Mutating an antibody against a DUF6894 family protein

The target is a DUF6894 family protein from an unclassified Bradyrhizobium: MPRYVFRIRQGTYSSDVHVDLADHDAAWHEGAKVCSDLIRDVVEDLKDSPEWRLEVSDEADEPLYLFRLTAETFKKE

The starting antibody Fv, with heavy (HC) and light (LC) chains each numbered sequentially: VH: EVKLVESGGGLVAPGGSLKLSCAASGFTRRGIIESWVRQTPEKRLEWVAYILAGGSIKYYPDTVKGRFTISRDNAKNTLYLQMSSLKSEDTAIYYCIRRRGAEIYWGQGTTLTVSS VL: DVLMTQTPLSLPVSLGDQASISCRSSQTLLTSYGDNLLEWYLQKPGQSPKLLIYRASIRQSGVPDRFSGSGSGTDFTLKISRVEAEDLGVYYCFQSAHQPYTFGGGTKLEIK

This is the structural model for those sequences.
């Protein structure tokens, strides 16, 4: 099975997870599951760390997918 | 206050099976990586399983692959380790771990003894 | 697997001494983004391990400044500037740059 690297980043910290998946479509779907599972927590953190990223790369570290969640605050008052 | 509490350890004969549980309470954020780490009688620490957020991506080192299964139940906020074909080398204290970046929490451990 | 070699295995000290513990990895722990994925843990008797240092040099919240971590790539050091009784126990280095994640064999800090 091909190997993929899932790199989860927010603020100053990152985590690399290596995973064997059937193909690129499987890697996309597993990335989407990670995002879906974490989305409520990620949204709460975006006020202080305004970007969350899940980068999916193949075993040669070539990028395949980027899941990114961002929030912007427009000041009033 | 956050707390992880393992349970389910005990004495098992070689070849037996056992399921460990880790109940989480007080957390406002879920872990990105949840894991089991064991400490042998010689005090060596070994990572034996982890599960990534999303629930499908799991990892096992070769020493336990095919014998151990990590799973979690989000509704119960509980992490599991199903162990089968147990060997004397599996005798250890088993800790559960919840990690979100630099935030890392260890339970207090549950002891498995595999002995005839 | 990445081998993590700690030296010394046992480090007897007097209170107030400086202590230095070495950890060497068989593969680089430096990522393409410039982070060393190396951590130090202290396990006191009867307790689970607790994180002291992450990313080789960043102290976890609540860790006294007498603890410092340094090093990059494959060679890392934990220093304690003045050992106190609460610092006694077993220190482990840990890497999360390569699967499987692996620990060093431990260094026991104990009174002479």

Every structure and outcome here is a computed prediction, and none is a laboratory measurement.

1. What happens if HC Arg29 changes to Tyr, Ala53 to Ile and Gly101 to Met? Arg29 lies against target Asp41 and pairs with Asp45, Ala53 touches target Leu38, and Gly101 grazes target Tyr13. The predicted effect is about neutral, so the starting design remains the current lead. Met101 reaches target Ile8, Gln10, Tyr13 and Trp52, and Ile53 adds target Asp37, but the salt bridges of HC residues 29 and 30 disappear. New packing may offset lost charge pairing.

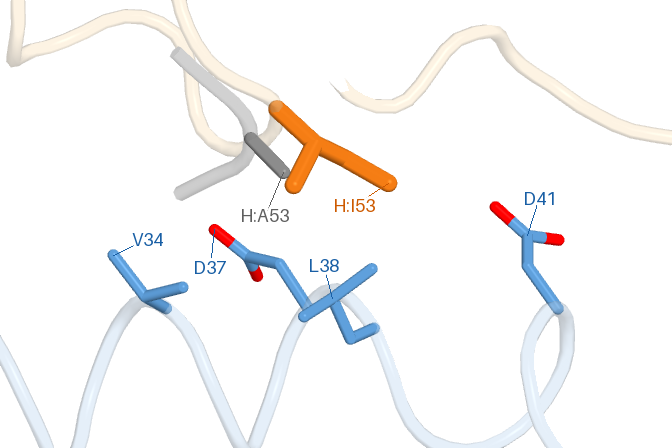
HC Ala53 to Ile near target Asp37 and Leu38, with the old side chain gray, the new one orange and target residues blue. Each close-up shows one of several predicted models, with close polar atoms joined by dashes; the description keeps to bonds found in a majority of the models.

2. How does the antibody take HC Tyr50 to Phe, Leu52 to Lys and Gly55 to Leu, all in CDR-H2? Tyr50 rests on target Val17, Leu52 on Val17 and Val34, and Gly55 skims Asp37. The predicted loss is large, and the lead stays. No reliable pose emerges. Burying a lysine's charge between valines could be costly, though any of the mutations may contribute.

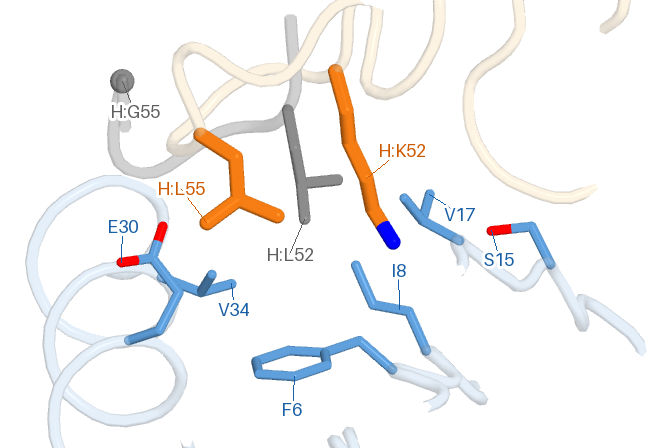
HC Leu52 to Lys and Gly55 to Leu near target Val17, Glu30 and Val34.

3. What about HC Ile32 to Leu with Ala53 to Pro? Both old residues touch target Leu38, and Ile32 also meets target Ile8. The pair is disfavored by the calculation and dropped. The binding arrangement is uncertain, so one can only suspect that proline's rigid backbone disturbs CDR-H2.

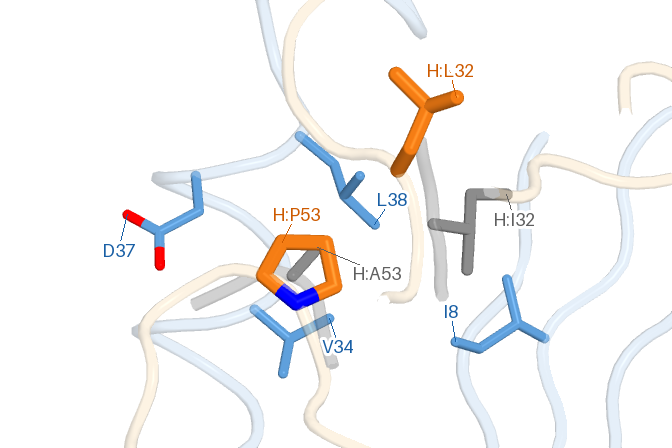
HC Ala53 to Pro and Ile32 to Leu near target Ile8 and Leu38.

4. What follows from HC Thr28 to Ile, Arg30 to Phe and Gly54 to Thr? Thr28 brushes target Asp41, Arg30 forms a salt bridge with target Asp37, and Gly54 hydrogen bonds to that aspartate through its backbone. This variant is predicted to bind worse and is set aside. It cannot be placed with confidence, but removing a positive charge beside an acidic helix is a plausible cost.

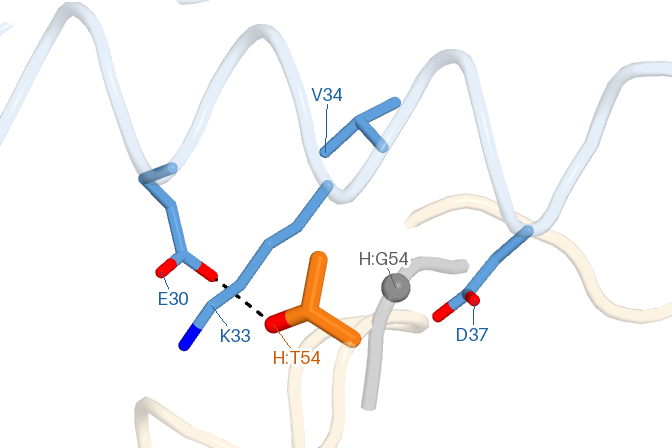
HC Gly54 to Thr near target Lys33 and Asp37.

5. What does LC Gln99 to Glu do? This CDR-L3 glutamine leans on target His18 and hydrogen bonds to its backbone. The modelled interaction gets stronger, making this the current lead. Glu99 keeps those contacts and adds a hydrogen bond to the histidine side chain, probably because a carboxylate is a good acceptor. Elsewhere, LC Ser32 reaches target Asp61 and LC Leu37 meets target Asp16.

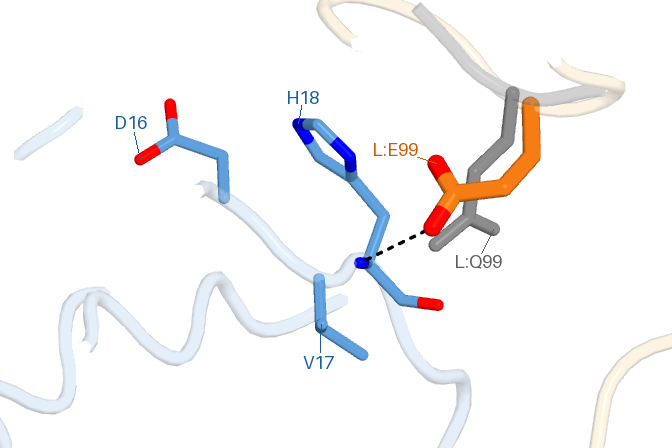
LC Gln99 to Glu beside target His18.

6. Does it matter if HC Ile57 changes to Leu? The isoleucine, in CDR-H2, sits against target Phe6, Val19 and Glu30. The predicted effect is negative, so Ile57 stays. Leucine touches the same residues, leaving the result unexplained by contacts, although its different branching may fit less snugly.

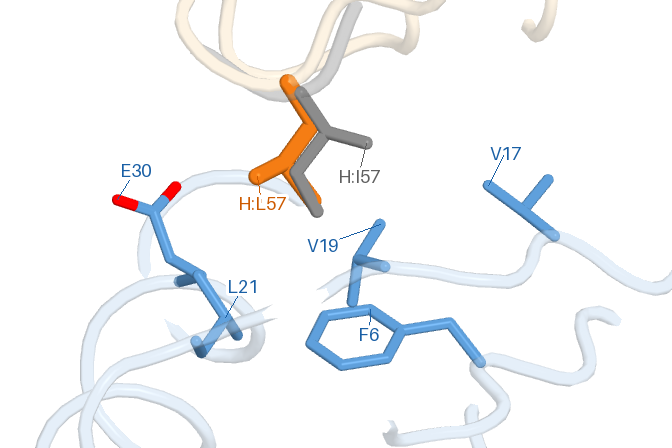
HC Ile57 to Leu near target Phe6, Val19 and Glu30.

7. How does LC Tyr33 to Asp fare? In the current lead, this CDR-L1 tyrosine covers target Arg7, Arg9 and Asp16 and hydrogen bonds to the last. The result is a predicted gain, and Asp33 is kept. It forms a salt bridge with target Arg9, as LC Asp35 now does, while LC Ser32 hydrogen bonds to target Arg7. Complementary charge seems to suit these arginines better than an aromatic ring.

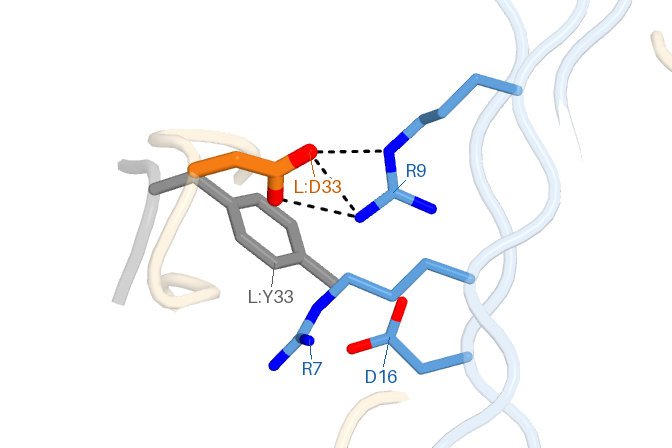
LC Tyr33 to Asp near target Arg7, Arg9 and Asp16.

8. What does HC Ile57 to Leu do in this new background? Ile57 still contacts target Phe6, Val19 and Glu30. The calculation strongly disfavors the mutation, and the lead holds. Leucine again keeps the same partners, while HC Arg29 loses a salt bridge to target Glu44. That hardly accounts for the size of the effect.

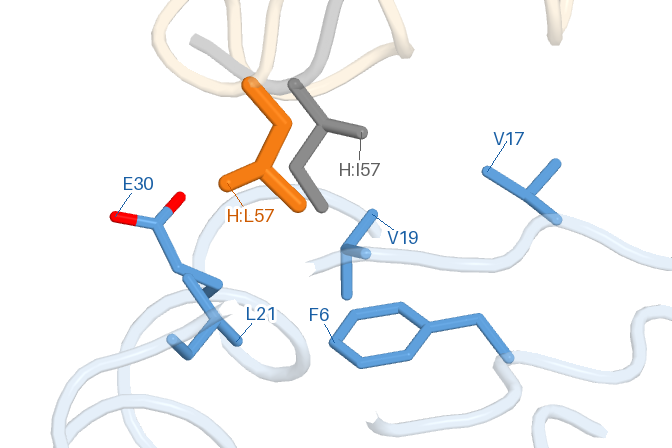
HC Ile57 to Leu with target Phe6, Val17, Val19 and Glu30.

9. Consider HC Leu52 to Gln with LC Asp33 to Glu and Ile58 to Leu: what changes? The old residues contact target Val17 and Val34, Arg9, and Thr12, respectively. The modelled interaction gets much weaker, and none is kept. No dependable pose appears. As in round 2, a polar residue at HC 52 faces valines, a possible cause that neither round isolates.

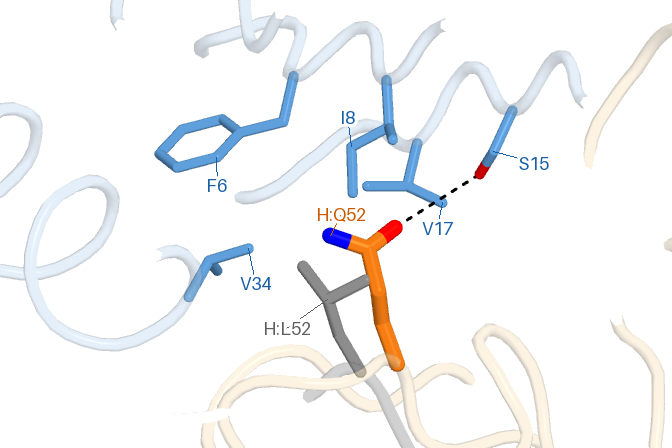
HC Leu52 to Gln near target Val17 and Val34.

10. How does LC Glu99 to His compare? The glutamate hydrogen bonds to both the backbone and side chain of target His18. The predicted effect is strongly negative, so Glu99 remains. His99 retains only the backbone bond, the pose shifts, and HC contacts with target Tyr13 and Glu44 are lost. A ring probably cannot reproduce the carboxylate's geometry.

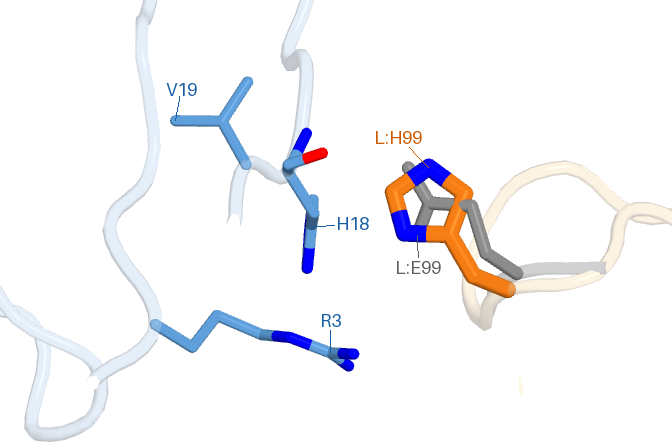
LC Glu99 to His near target His18, with the old binder overlaid on the new pose.

11. What comes of HC Ala53 to His and Ile57 to Leu, plus LC Asp35 to Asn? Ala53 touches target Asp37 and Leu38, Ile57 occupies its patch by target Phe6, and Asp35 engages target Arg9 and Ser14. A large predicted loss leaves the lead in place. His53 and Asn35 make only glancing contact, and LC Arg55 sits close to the like-charged target Arg9. Losing the acid may hurt, but Leu57 is already disfavored alone.

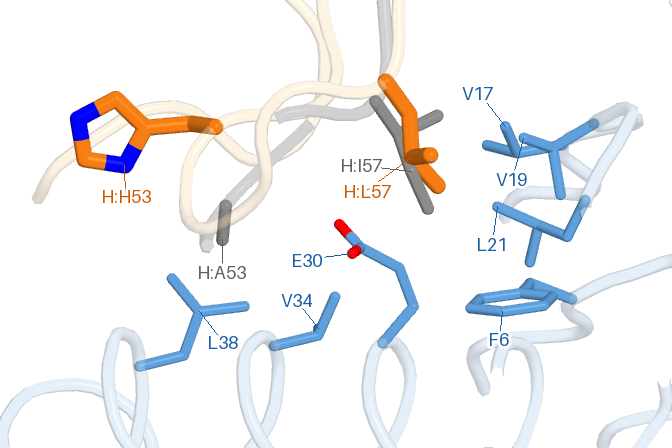
HC Ile57 to Leu and Ala53 to His near target Phe6, Val19 and Leu38.

12. What is the effect of HC Arg30 to Lys with Gly101 to Met? Arg30 pairs with target Asp37 and makes a backbone hydrogen bond to Asp41, while Gly101, in CDR-H3, scarcely reaches target Tyr13. The combination is favored by the calculation and becomes the current lead. Lys30 preserves both interactions and adds a bond to the backbone of target Asp37, and Met101 settles against target Gln10. Either could supply the gain.

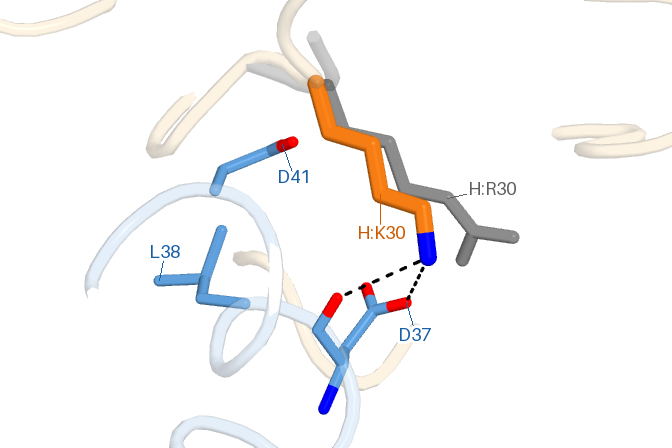
HC Arg30 to Lys near target Asp37 and Asp41.

13. What if HC Ala53 changes to Asp, Met101 to Phe and Ala102 to Gly? Ala53 lies by target Asp37 and Leu38, Met101 contacts target Gln10, and Ala102 grazes target Thr12. The design is predicted to bind much worse and is discarded. Phe101 still meets Gln10, but Asp53 comes close to target Asp41 and HC Lys30 loses its salt bridge. Repulsion from the acidic helix is a likely contributor.

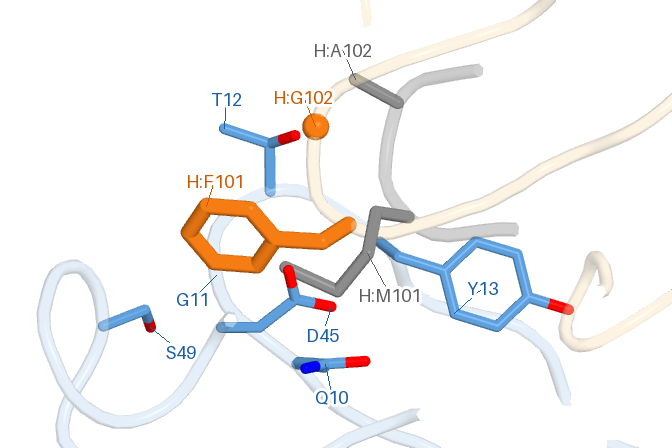
HC Met101 to Phe and Ala102 to Gly near target Gln10, Thr12 and Tyr13.

14. Where does LC Thr31 to Leu take the design? This CDR-L1 threonine lightly touches target Arg9 and Asp16. The predicted loss is large, so threonine stays. Leu31 presses on target Asp16, while HC Arg100 loses contact with target Asp41. A bulkier, nonpolar group may sit poorly among these charges and unsettle the wider interface.

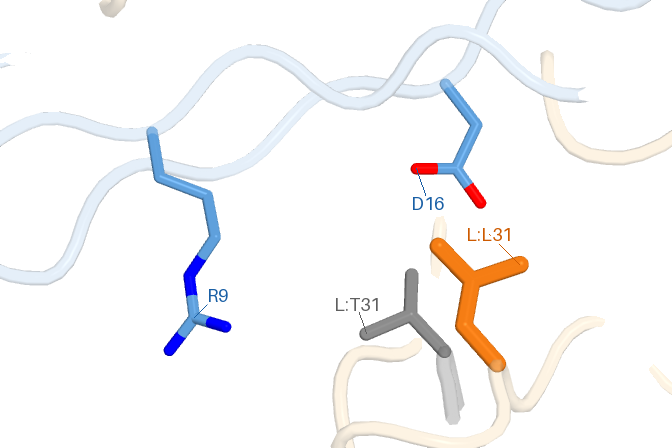
LC Thr31 to Leu near target Arg9 and Asp16.

15. How about HC Lys30 to Leu? The lysine, in CDR-H1, forms a salt bridge with target Asp37 and hydrogen bonds to its backbone. The modelled interaction gets weaker, and Lys30 is retained. Leucine touches Asp37 and keeps the backbone bond to target Asp41 but cannot pair charges, suggesting that the positive charge matters.

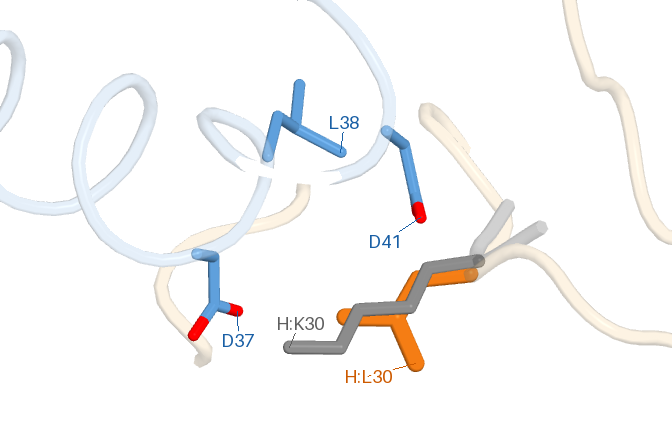
HC Lys30 to Leu near target Asp37 and Asp41.

16. What results from HC Ile32 to Leu, Arg100 to Tyr and Met101 to Phe? Ile32 contacts target Ile8, Tyr13 and Leu38, Arg100 engages target Asp41 and Asp45, and Met101 touches target Gln10. The predicted effect is positive, and all three enter the current lead. Leu32 gives up Leu38, Tyr100 trades the Asp45 salt bridge for a hydrogen bond and packing, and Phe101 nestles among target Ile8, Gln10, Tyr13, Val42 and Trp52. Filling that largely hydrophobic pocket may help, though Leu32 and Phe101 each appeared in a disfavored combination, so context seems important.

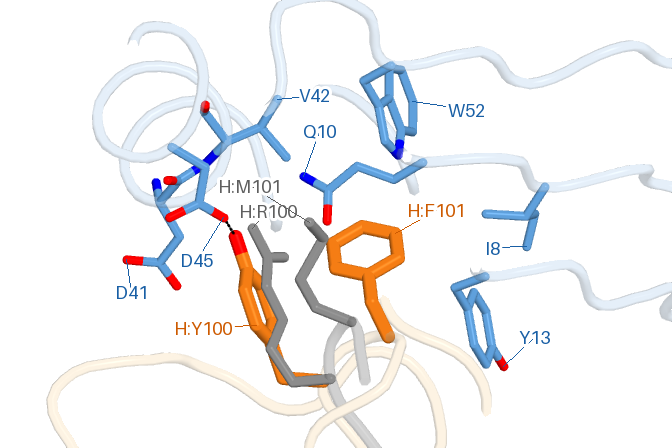
HC Arg100 to Tyr and Met101 to Phe near target Ile8, Tyr13, Val42, Asp45 and Trp52.

17. What happens with HC Lys30 to Arg? Lysine is still paired with target Asp37 and bonded to its backbone. Predicted binding is essentially unchanged, and the lead keeps lysine. Arginine drops that backbone bond but preserves the salt bridge, so either positive residue appears adequate here.

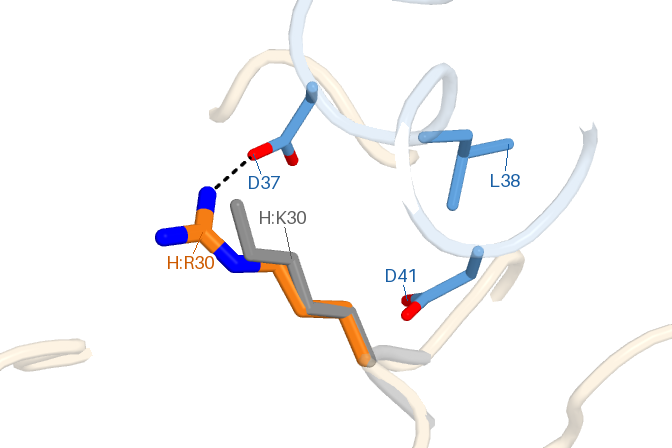
HC Lys30 to Arg beside target Asp37 and Asp41.

18. How do HC Leu32 to Ile and Tyr100 to Gly work with LC Asp33 to Ile? Leu32 meets target Ile8 and Tyr13, Tyr100 holds target Asp41 and Asp45, and Asp33 pairs with target Arg9. They are heavily disfavored by the calculation and not adopted. HC Ile32 touches target Leu38, Gly100 only skims target Tyr13, and LC Ile33 rests on target Arg7. Losing polar anchors on both chains probably contributes.

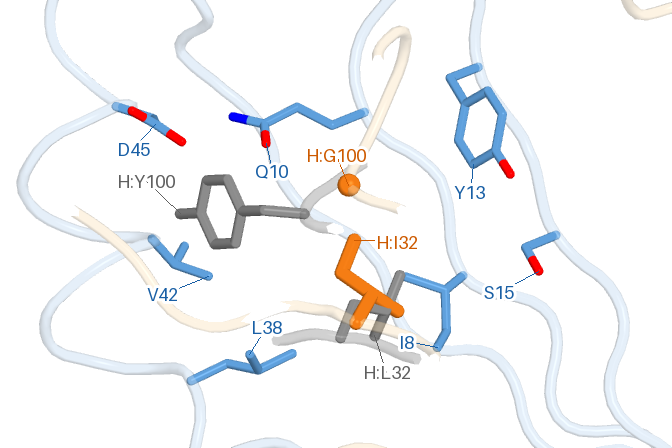
HC Tyr100 to Gly and Leu32 to Ile near target Ile8, Tyr13, Leu38 and Asp45.

The best design comes from round 16 and is predicted to bind far better than the start, with a confidently modelled interface. It carries HC Lys30, Leu32, Tyr100 and Phe101, and LC Asp33 and Glu99.

Its sequence: VH: EVKLVESGGGLVAPGGSLKLSCAASGFTRKGLIESWVRQTPEKRLEWVAYILAGGSIKYYPDTVKGRFTISRDNAKNTLYLQMSSLKSEDTAIYYCIRRYFAEIYWGQGTTLTVSS VL: DVLMTQTPLSLPVSLGDQASISCRSSQTLLTSDGDNLLEWYLQKPGQSPKLLIYRASIRQSGVPDRFSGSGSGTDFTLKISRVEAEDLGVYYCFQSAHEPYTFGGGTKLEIK

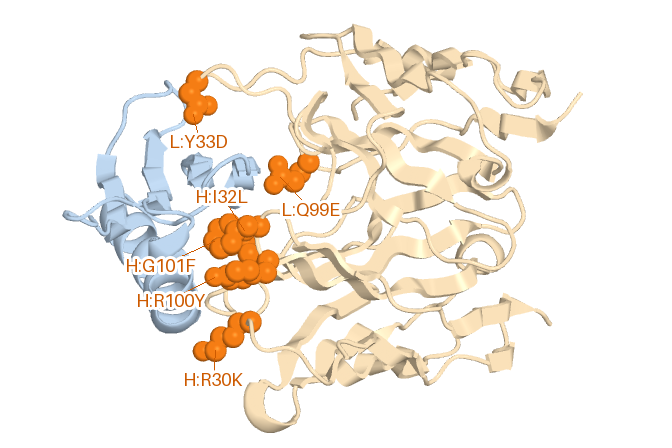
The final complex, with the target pale blue, the binder pale orange and side chains that differ from the start as orange spheres.

For this target, the predictions favor charge matching around a hydrophobic center. Its acidic helix suits lysine or arginine at HC 30, facing Asp37, with HC Arg29 and Tyr100 reaching Asp41 and Asp45. Target Arg9 suits aspartates at LC 33 and 35, and target His18 suits glutamate at LC 99. In the best model, HC Phe101 fills the pocket by target Ile8 and Trp52, with HC Leu32 alongside, HC Leu52 covers target Val17 and Val34, and HC Ile57 meets target Phe6 and Val19.

The predictions argue against leucine at HC 30, HC 57 or LC 31, and histidine at LC 99. Less certainly, because they were tested only in combinations, they also discourage polar residues at HC 52, an acid or proline at HC 53, and glycine at HC 100.